The target was guanylate kinase from Corynebacterium diphtheriae.

Its sequence: MSGDNPVGRLVVLAGPSAVGKSTVVHRLREEIEDLYFSVSMTTRAPRPGERDGVDYFFVSPEEFQSKIDAGEMLEWADIHGGLQRSGTPAGPVEAALLAGRPVLVEVDLVGARNVASLKPESETVFLAPPSWEVLVERLTGRGTEPEDVITRRLETAKNELTAQHEFKHVVVNEDVEKAVSDIKEILVGRR

The starting minibinder: RREEREELIERMEDMEEVFDEMLYRRLAKAKDDEERRRLYDEYEKVMSPEMARMREELERIERQ

Folding the sequences together gives this model.
Amino acid sequence: MSGDNPVGRLVVLAGPSAVGKSTVVHRLREEIEDLYFSVSMTTRAPRPGERDGVDYFFVSPEEFQSKIDAGEMLEWADIHGGLQRSGTPAGPVEAALLAGRPVLVEVDLVGARNVASLKPESETVFLAPPSWEVLVERLTGRGTEPEDVITRRLETAKNELTAQHEFKHVVVNEDVEKAVSDIKEILVGRR
Amino acid sequence: RREEREELIERMEDMEEVFDEMLYRRLAKAKDDEERRRLYDEYEKVMSPEMARMREELERIERQ
Repeated sequence: MSGDNPVGRLVVLAGPSAVGKSTVVHRLREEIEDLYFSVSMTTRAPRPGERDGVDYFFVSPEEFQSKIDAGEMLEWADIHGGLQRSGTPAGPVEAALLAGRPVLVEVDLVGARNVASLKPESETVFLAPPSWEVLVERLTGRGTEPEDVITRRLETAKNELTAQHEFKHVVVNEDVEKAVSDIKEILVGRR
Repeated sequence: RREEREELIERMEDMEEVFDEMLYRRLAKAKDDEERRRLYDEYEKVMSPEMARMREELERIERQ
């Protein structure tokens, strides 16, 4: 064999708000028994019911900076102008891949670019809505938010949609079962 | 059921994103870093119990 057991595949999933990423991820986690869904690292305090190592790796700002300095983050971002940090620790991802497990990392557009740069072998997947109009309908729902909040969310979504060409795969989430099947094929399909 | 769980998961994500945008609006108007920290802390005090309540509901559904 090619030396050892094959390493797992890394899928980096991005897509705009309201496209249905959380539903797709949830179904993939149900359908792929050995899937490693990457746990993010954060500097915020845990909320009631959250567990360290399960919902997030909760660390101090100093610990977070130490991981950055050691080159142990696949991607990270300052949030709320630096009041909070979050990112994807490399160690658990690499360990799961070496164990032959499929790995799913869910990140924003900037995070996806960063992971792709460090791991060009990764399979980058953009989950797209069937149309802009469908996405707008989902984001604007009942219209309970301030107009400027809605406008900013729509602007962010539009900018992310213009970047879908940067991804190795674009999966249109019109039928969630089809979208899940397509991504599952990328994660664990036979070549 | 599955659909009920998935709707709740999507609502939790949407709520967090809306709260983040609301916080962005407040932080843009803050006068200094001390006020920015206070606003962030107030935001967490509002959002944290809402997210916990939704998490408890999700766990209740999963036990069925």

Every structure and every change in binding described here was predicted by computation, and none was measured.

The first step made four substitutions in the binder: Ile9→Glu, Glu17→Asp, Tyr24→Asn and Arg36→Leu. Ile9 had rested on target Ser22 and His26, Glu17 had bonded to target Ser17 and Arg153, Tyr24 had leaned on target Arg152, and Arg36 had grazed target Leu83. Predicted binding hardly changed, so the starting design remained our reference, the best so far. Glu9 made little contact, Asp17 lost the Arg153 salt bridge, Leu36 stayed peripheral, and Asn24 hydrogen-bonded to target His80. Gains and losses may have cancelled.

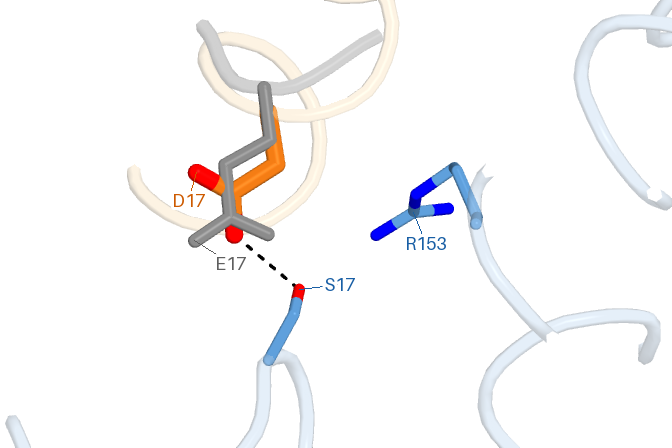
Binder Glu17→Asp beside target Ser17 and Arg153, with the old side chain gray, the new one orange and target residues blue. The close-ups each come from a single predicted structure, whose polar contacts are dashed; the description keeps to bonds found in a majority of the models.

Next came Glu16→Leu, on the binder's first helix, where the glutamate had formed a salt bridge with target Arg47. The predicted effect was negative. Leucine only brushed the arginine, and losing the charge pair was a likely cause.

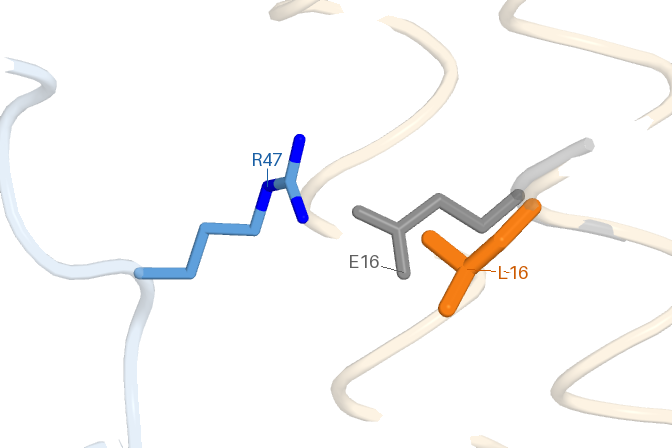
Binder Glu16→Leu beside target Arg47.

Step three, Glu16→Asp, shortened that same partner of target Arg47 by one carbon. This variant also ranked lower. The salt bridge survived, but binder Asp20 lost contact with target His80, and binder Glu21 with target Val149. So charge alone seemed insufficient, and glutamate's reach may have let the rest of the helix sit comfortably.

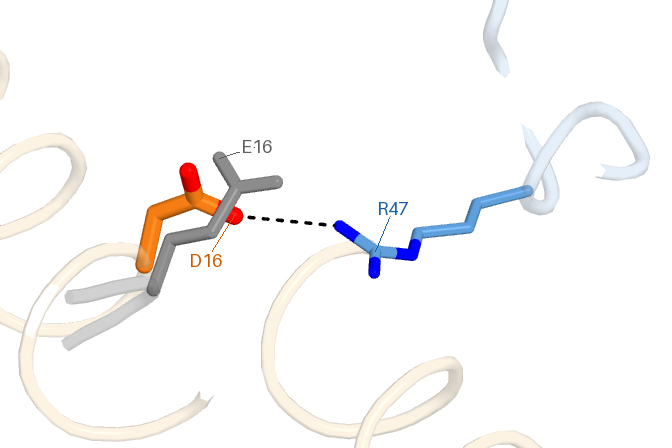
Binder Glu16→Asp beside target Arg47.

Step four combined Ile9→Val, Glu21→Leu, Leu23→Pro and Tyr40→Asp. On the target, the isoleucine had touched Ser22 and His26; the glutamate Val149, Arg152 and Arg153; the leucine His80; and the tyrosine His80, Leu83 and Gln84. The variant was predicted to bind far worse. It could not be placed reliably, so we had no new contacts to read. A proline within a helix was a natural suspect, though no single substitution could be blamed.

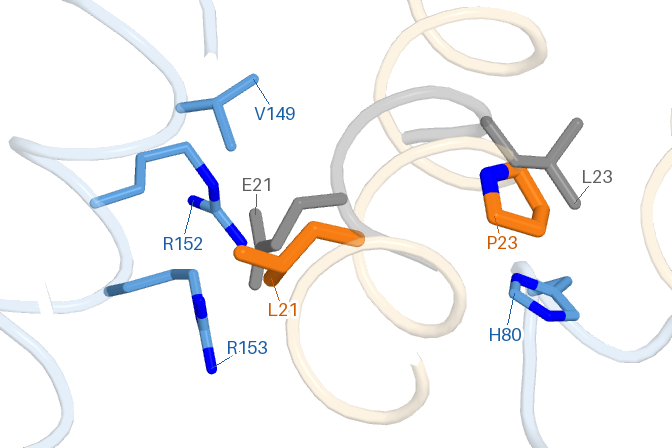
Binder Glu21→Leu and Leu23→Pro, laid onto the reference pose, with target His80, Val149, Arg152 and Arg153.

On the binder's second helix, Ala52→Ile replaced a small residue that had sat against target Pro48. This was expected to reduce affinity. Isoleucine found no lasting contact, and target Arg47 traded its salt bridge with binder Glu16 for one with Asp20, which left target His80. The extra bulk probably shifted the binder against this loop.

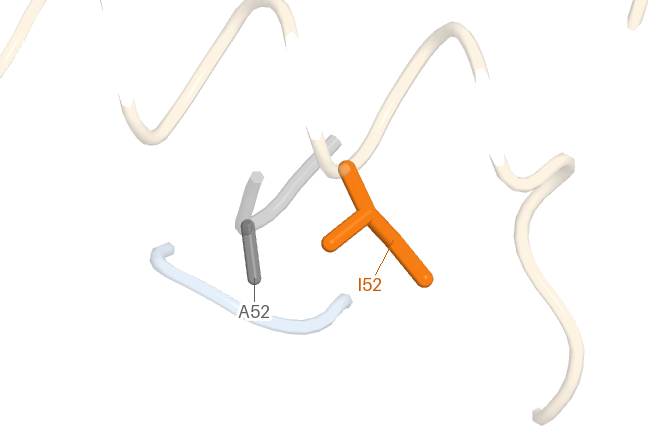
Binder Ala52→Ile, with the old binder laid onto the new pose and no target residue near enough to draw.

Step six took Ile9→Glu alone, at the binder's contact with target Ser22 and His26. The ranking stayed about level. Glutamate only skimmed both residues, suggesting that the isoleucine's packing contributed little.

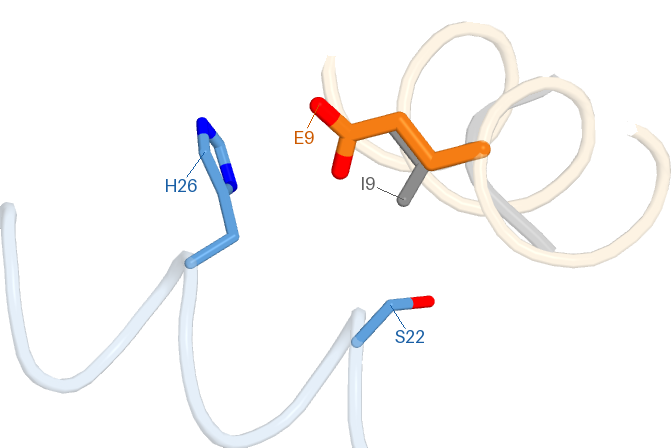
Binder Ile9→Glu beside target Ser22 and His26.

Then Glu44→Arg reversed the charge of another binder residue paired with target Arg47. The predicted effect was strongly negative. The new arginine hydrogen-bonded to the backbone of target Ala45, but the salt bridge vanished, as did binder Met47's contact with Arg47. A target loop carrying both Arg44 and Arg47 was presumably a poor neighbour for another positive charge.

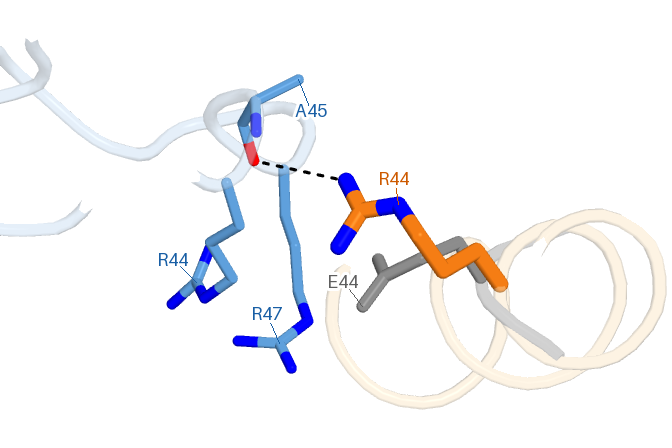
Binder Glu44→Arg with target Arg44, Ala45 and Arg47.

Step eight, Ala52→Val, returned to the binder's contact with target Pro48. It ranked lower than the reference. Like isoleucine, valine held no stable contact, and binder Glu16 again lost target Arg47. Apparently even a modest branched side chain fitted poorly here.

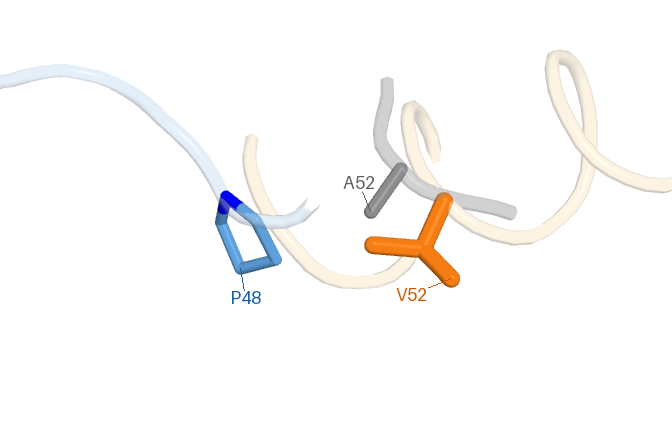
Binder Ala52→Val beside target Pro48.

In step nine, Tyr24→Asp exchanged the binder ring lying against target Arg152 for a short acid. The design was predicted to bind better and became the reference. Asp24 both packed against and hydrogen-bonded to target His80, replacing the bond from binder Asp20, while binder Arg36 reached the backbone of target Gly81. A compact hydrogen-bond acceptor probably suited the histidine. Asparagine had made a similar bond in step one, but without the packing and amid other substitutions.

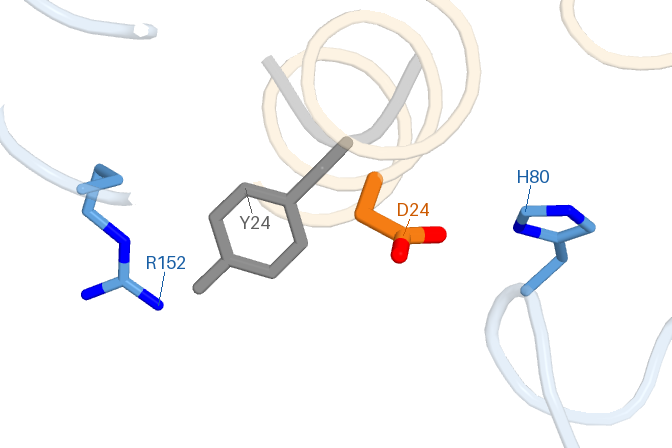
Binder Tyr24→Asp with target His80 and Arg152.

With Asp24 carried forward, Arg36→Ala trimmed the binder side chain that had just bonded to target Gly81. The predicted effect was neutral, and the reference stood. Alanine merely grazed target Leu83, so that backbone bond was probably dispensable.

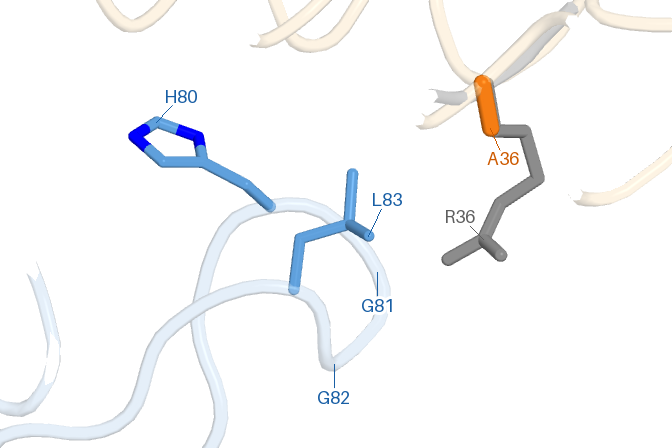
Binder Arg36→Ala with target His80, Gly81, Gly82 and Leu83.

Step eleven brought Glu10→Tyr, Leu27→Thr, Ser48→Trp and Arg55→Leu into the binder. Glu10 had hydrogen-bonded to the side chain and backbone of target Thr23, Leu27 had covered target His80 and Leu83, Ser48 had touched target Arg47, and Arg55 had paired with target Glu50 and Asp55. Together, the substitutions were expected to reduce affinity. Tyr10 lay against target Ala18 instead, Thr27 kept only His80, Trp48 spanned target Arg47 and Pro48, and Leu55 had no steady partner. The new packing likely failed to repay the lost polar bonds, though the costs could not be separated.

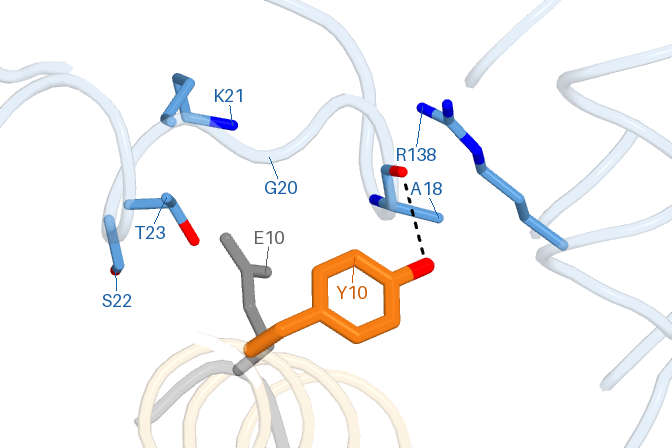
Binder Glu10→Tyr with target Ala18, Gly20, Lys21, Ser22, Thr23 and Arg138.

The next set was Val18→Ile, Glu21→Ala, Arg25→Pro and Arg36→Lys. Binder Val18 had touched target Glu145 and Arg153, Glu21 and Arg25 had formed salt bridges with target Arg152 and Asp148 respectively, and Arg36 had bonded to target Gly81. The variant ranked alongside the reference and was not kept. Ile18 retained Glu145, and Lys36 retained Gly81. Both salt bridges went, but the Ala21 backbone bonded to Arg152 and Pro25 settled against it, perhaps in compensation.

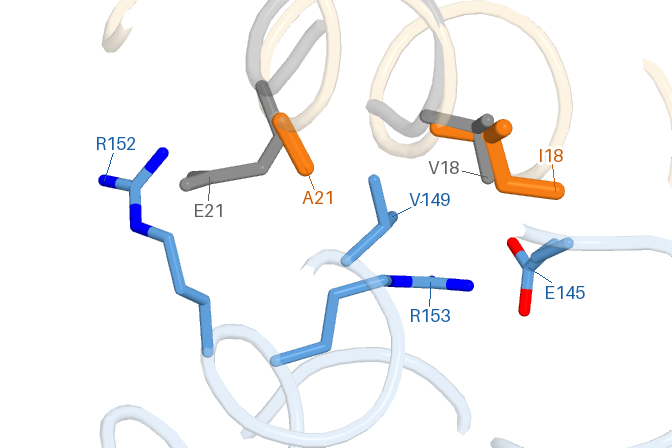
Binder Glu21→Ala and Val18→Ile with target Glu145, Val149, Arg152 and Arg153.

Step thirteen combined Arg5→Glu, Arg25→Leu, Met47→Val and Ser48→Asn. In the reference, binder Arg5 had hydrogen-bonded to target His26 and Arg25 had paired with target Asp148, while binder Ser48 and, faintly, Met47 had touched target Arg47. The predicted effect was positive, and all four passed into a new reference. Leu25 spread across target Asp148, Val149 and Arg152, and Asn48 hydrogen-bonded to Arg47. Glu5 kept the His26 bond despite nearby target Glu30, and Val47 remained marginal.

Broader nonpolar packing or the added hydrogen bond could have explained this, but neither was isolated. Notice also that binder Glu44 lost its salt bridge here, which hinted that step seven had suffered more from the added positive charge than from the missing pair.

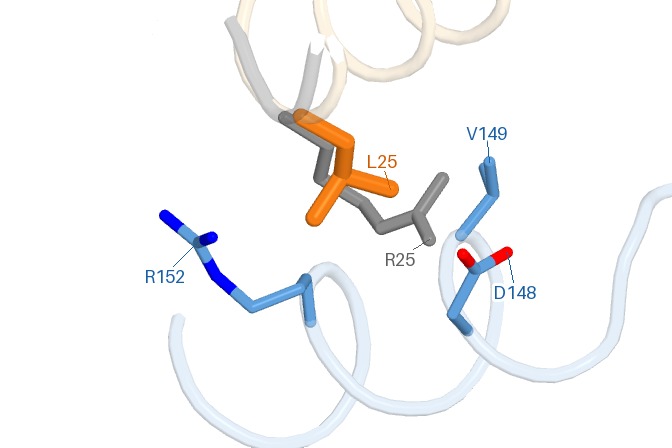
Binder Arg25→Leu with target Asp148, Val149 and Arg152.

From there came Glu13→His, Asp14→Glu, Asp24→Gln and Arg37→Val. Binder Glu13 had hydrogen-bonded to target Ser22, Asp14 had bridged target Arg142 and Arg153, Asp24 had held target His80, and Arg37 had brushed target Leu83. This design ranked far lower. His13 and Val37 largely preserved the old contacts, but Glu14 lost Arg142 and Gln24 scarcely reached His80. The two short aspartates therefore looked like the important losses, although this step could not prove it.

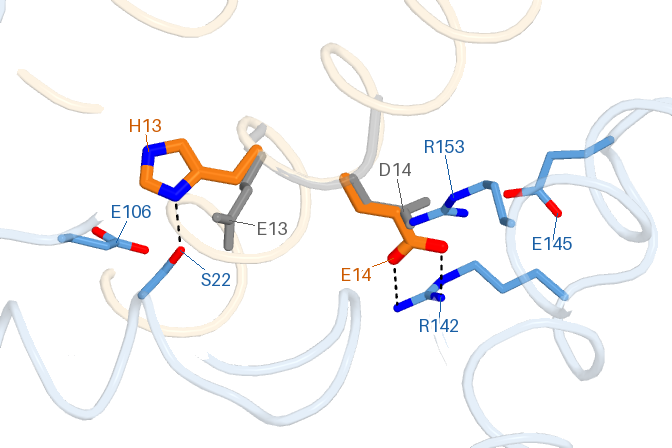
Binder Asp14→Glu and Glu13→His with target Ser22, Glu106, Arg142, Glu145 and Arg153.

Step fifteen was Glu21→Val, where the binder's glutamate had touched target Val149 and paired with target Arg152. Expected affinity was essentially unchanged, and the reference stayed. Valine lay against both residues without a salt bridge, so packing seemed to suffice.

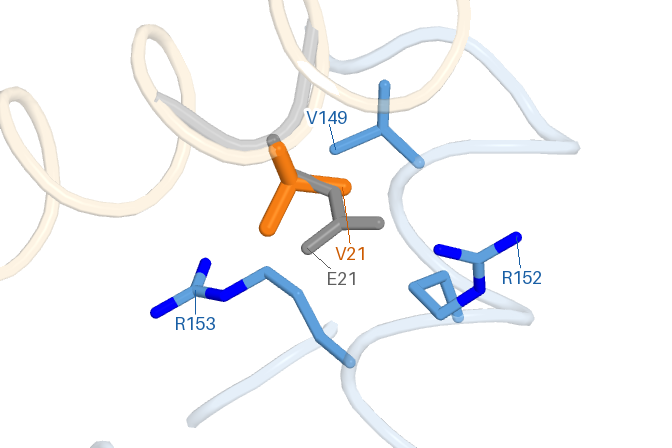
Binder Glu21→Val with target Val149, Arg152 and Arg153.

Step sixteen, Glu17→Asp, shortened the binder acid linking target Ser17 and Arg153. It was predicted to bind about as well and was not adopted. As in step one, aspartate kept the serine and lost the arginine, perhaps at little cost because binder Asp14 still paired with Arg153.

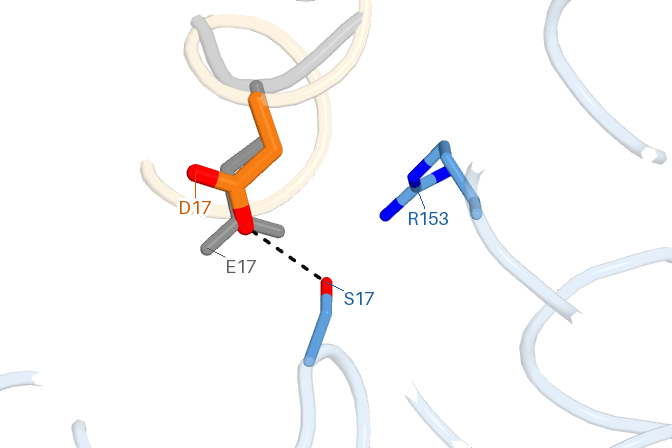
Binder Glu17→Asp beside target Ser17 and Arg153.

The best design overall was thus the one from step thirteen, which ranked higher than the start and had a confidently modelled interface. It carried Arg5→Glu, Tyr24→Asp, Arg25→Leu, Met47→Val and Ser48→Asn.

Its sequence: RREEEEELIERMEDMEEVFDEMLDLRLAKAKDDEERRRLYDEYEKVVNPEMARMREELERIERQ

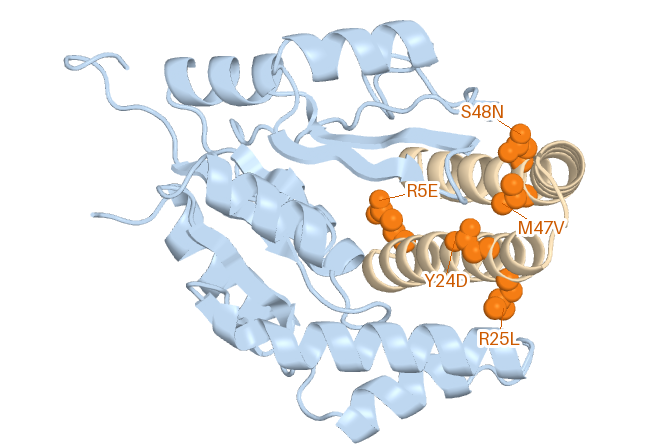
The final complex, with the target pale blue, the binder pale orange and side chains that differ from the start as orange spheres.

So what did this target want from a binder? The predictions favored acids of a suitable length: aspartate at binder position 24 for target His80, the only gain traced to one substitution, and glutamate at 16 for target Arg47. They also favored a small alanine at 52 against target Pro48. Less directly, grouped substitutions supported binder Asp14 between target Arg142 and Arg153, Glu10 at target Thr23, Leu25 over target Val149, Asn48 at target Arg47, and Arg55 near target Asp55. Binder Leu23, Leu27 and Tyr40 completed the modelled packing around target His80, Leu83 and Gln84, while binder positions 9, 17, 21 and 36 tolerated the single substitutions tried.

The predictions argued against arginine at binder position 44, branched side chains at 52, and a shorter or nonpolar residue at 16. With less certainty, they also disfavored longer side chains at 14 and 24, and proline at 23.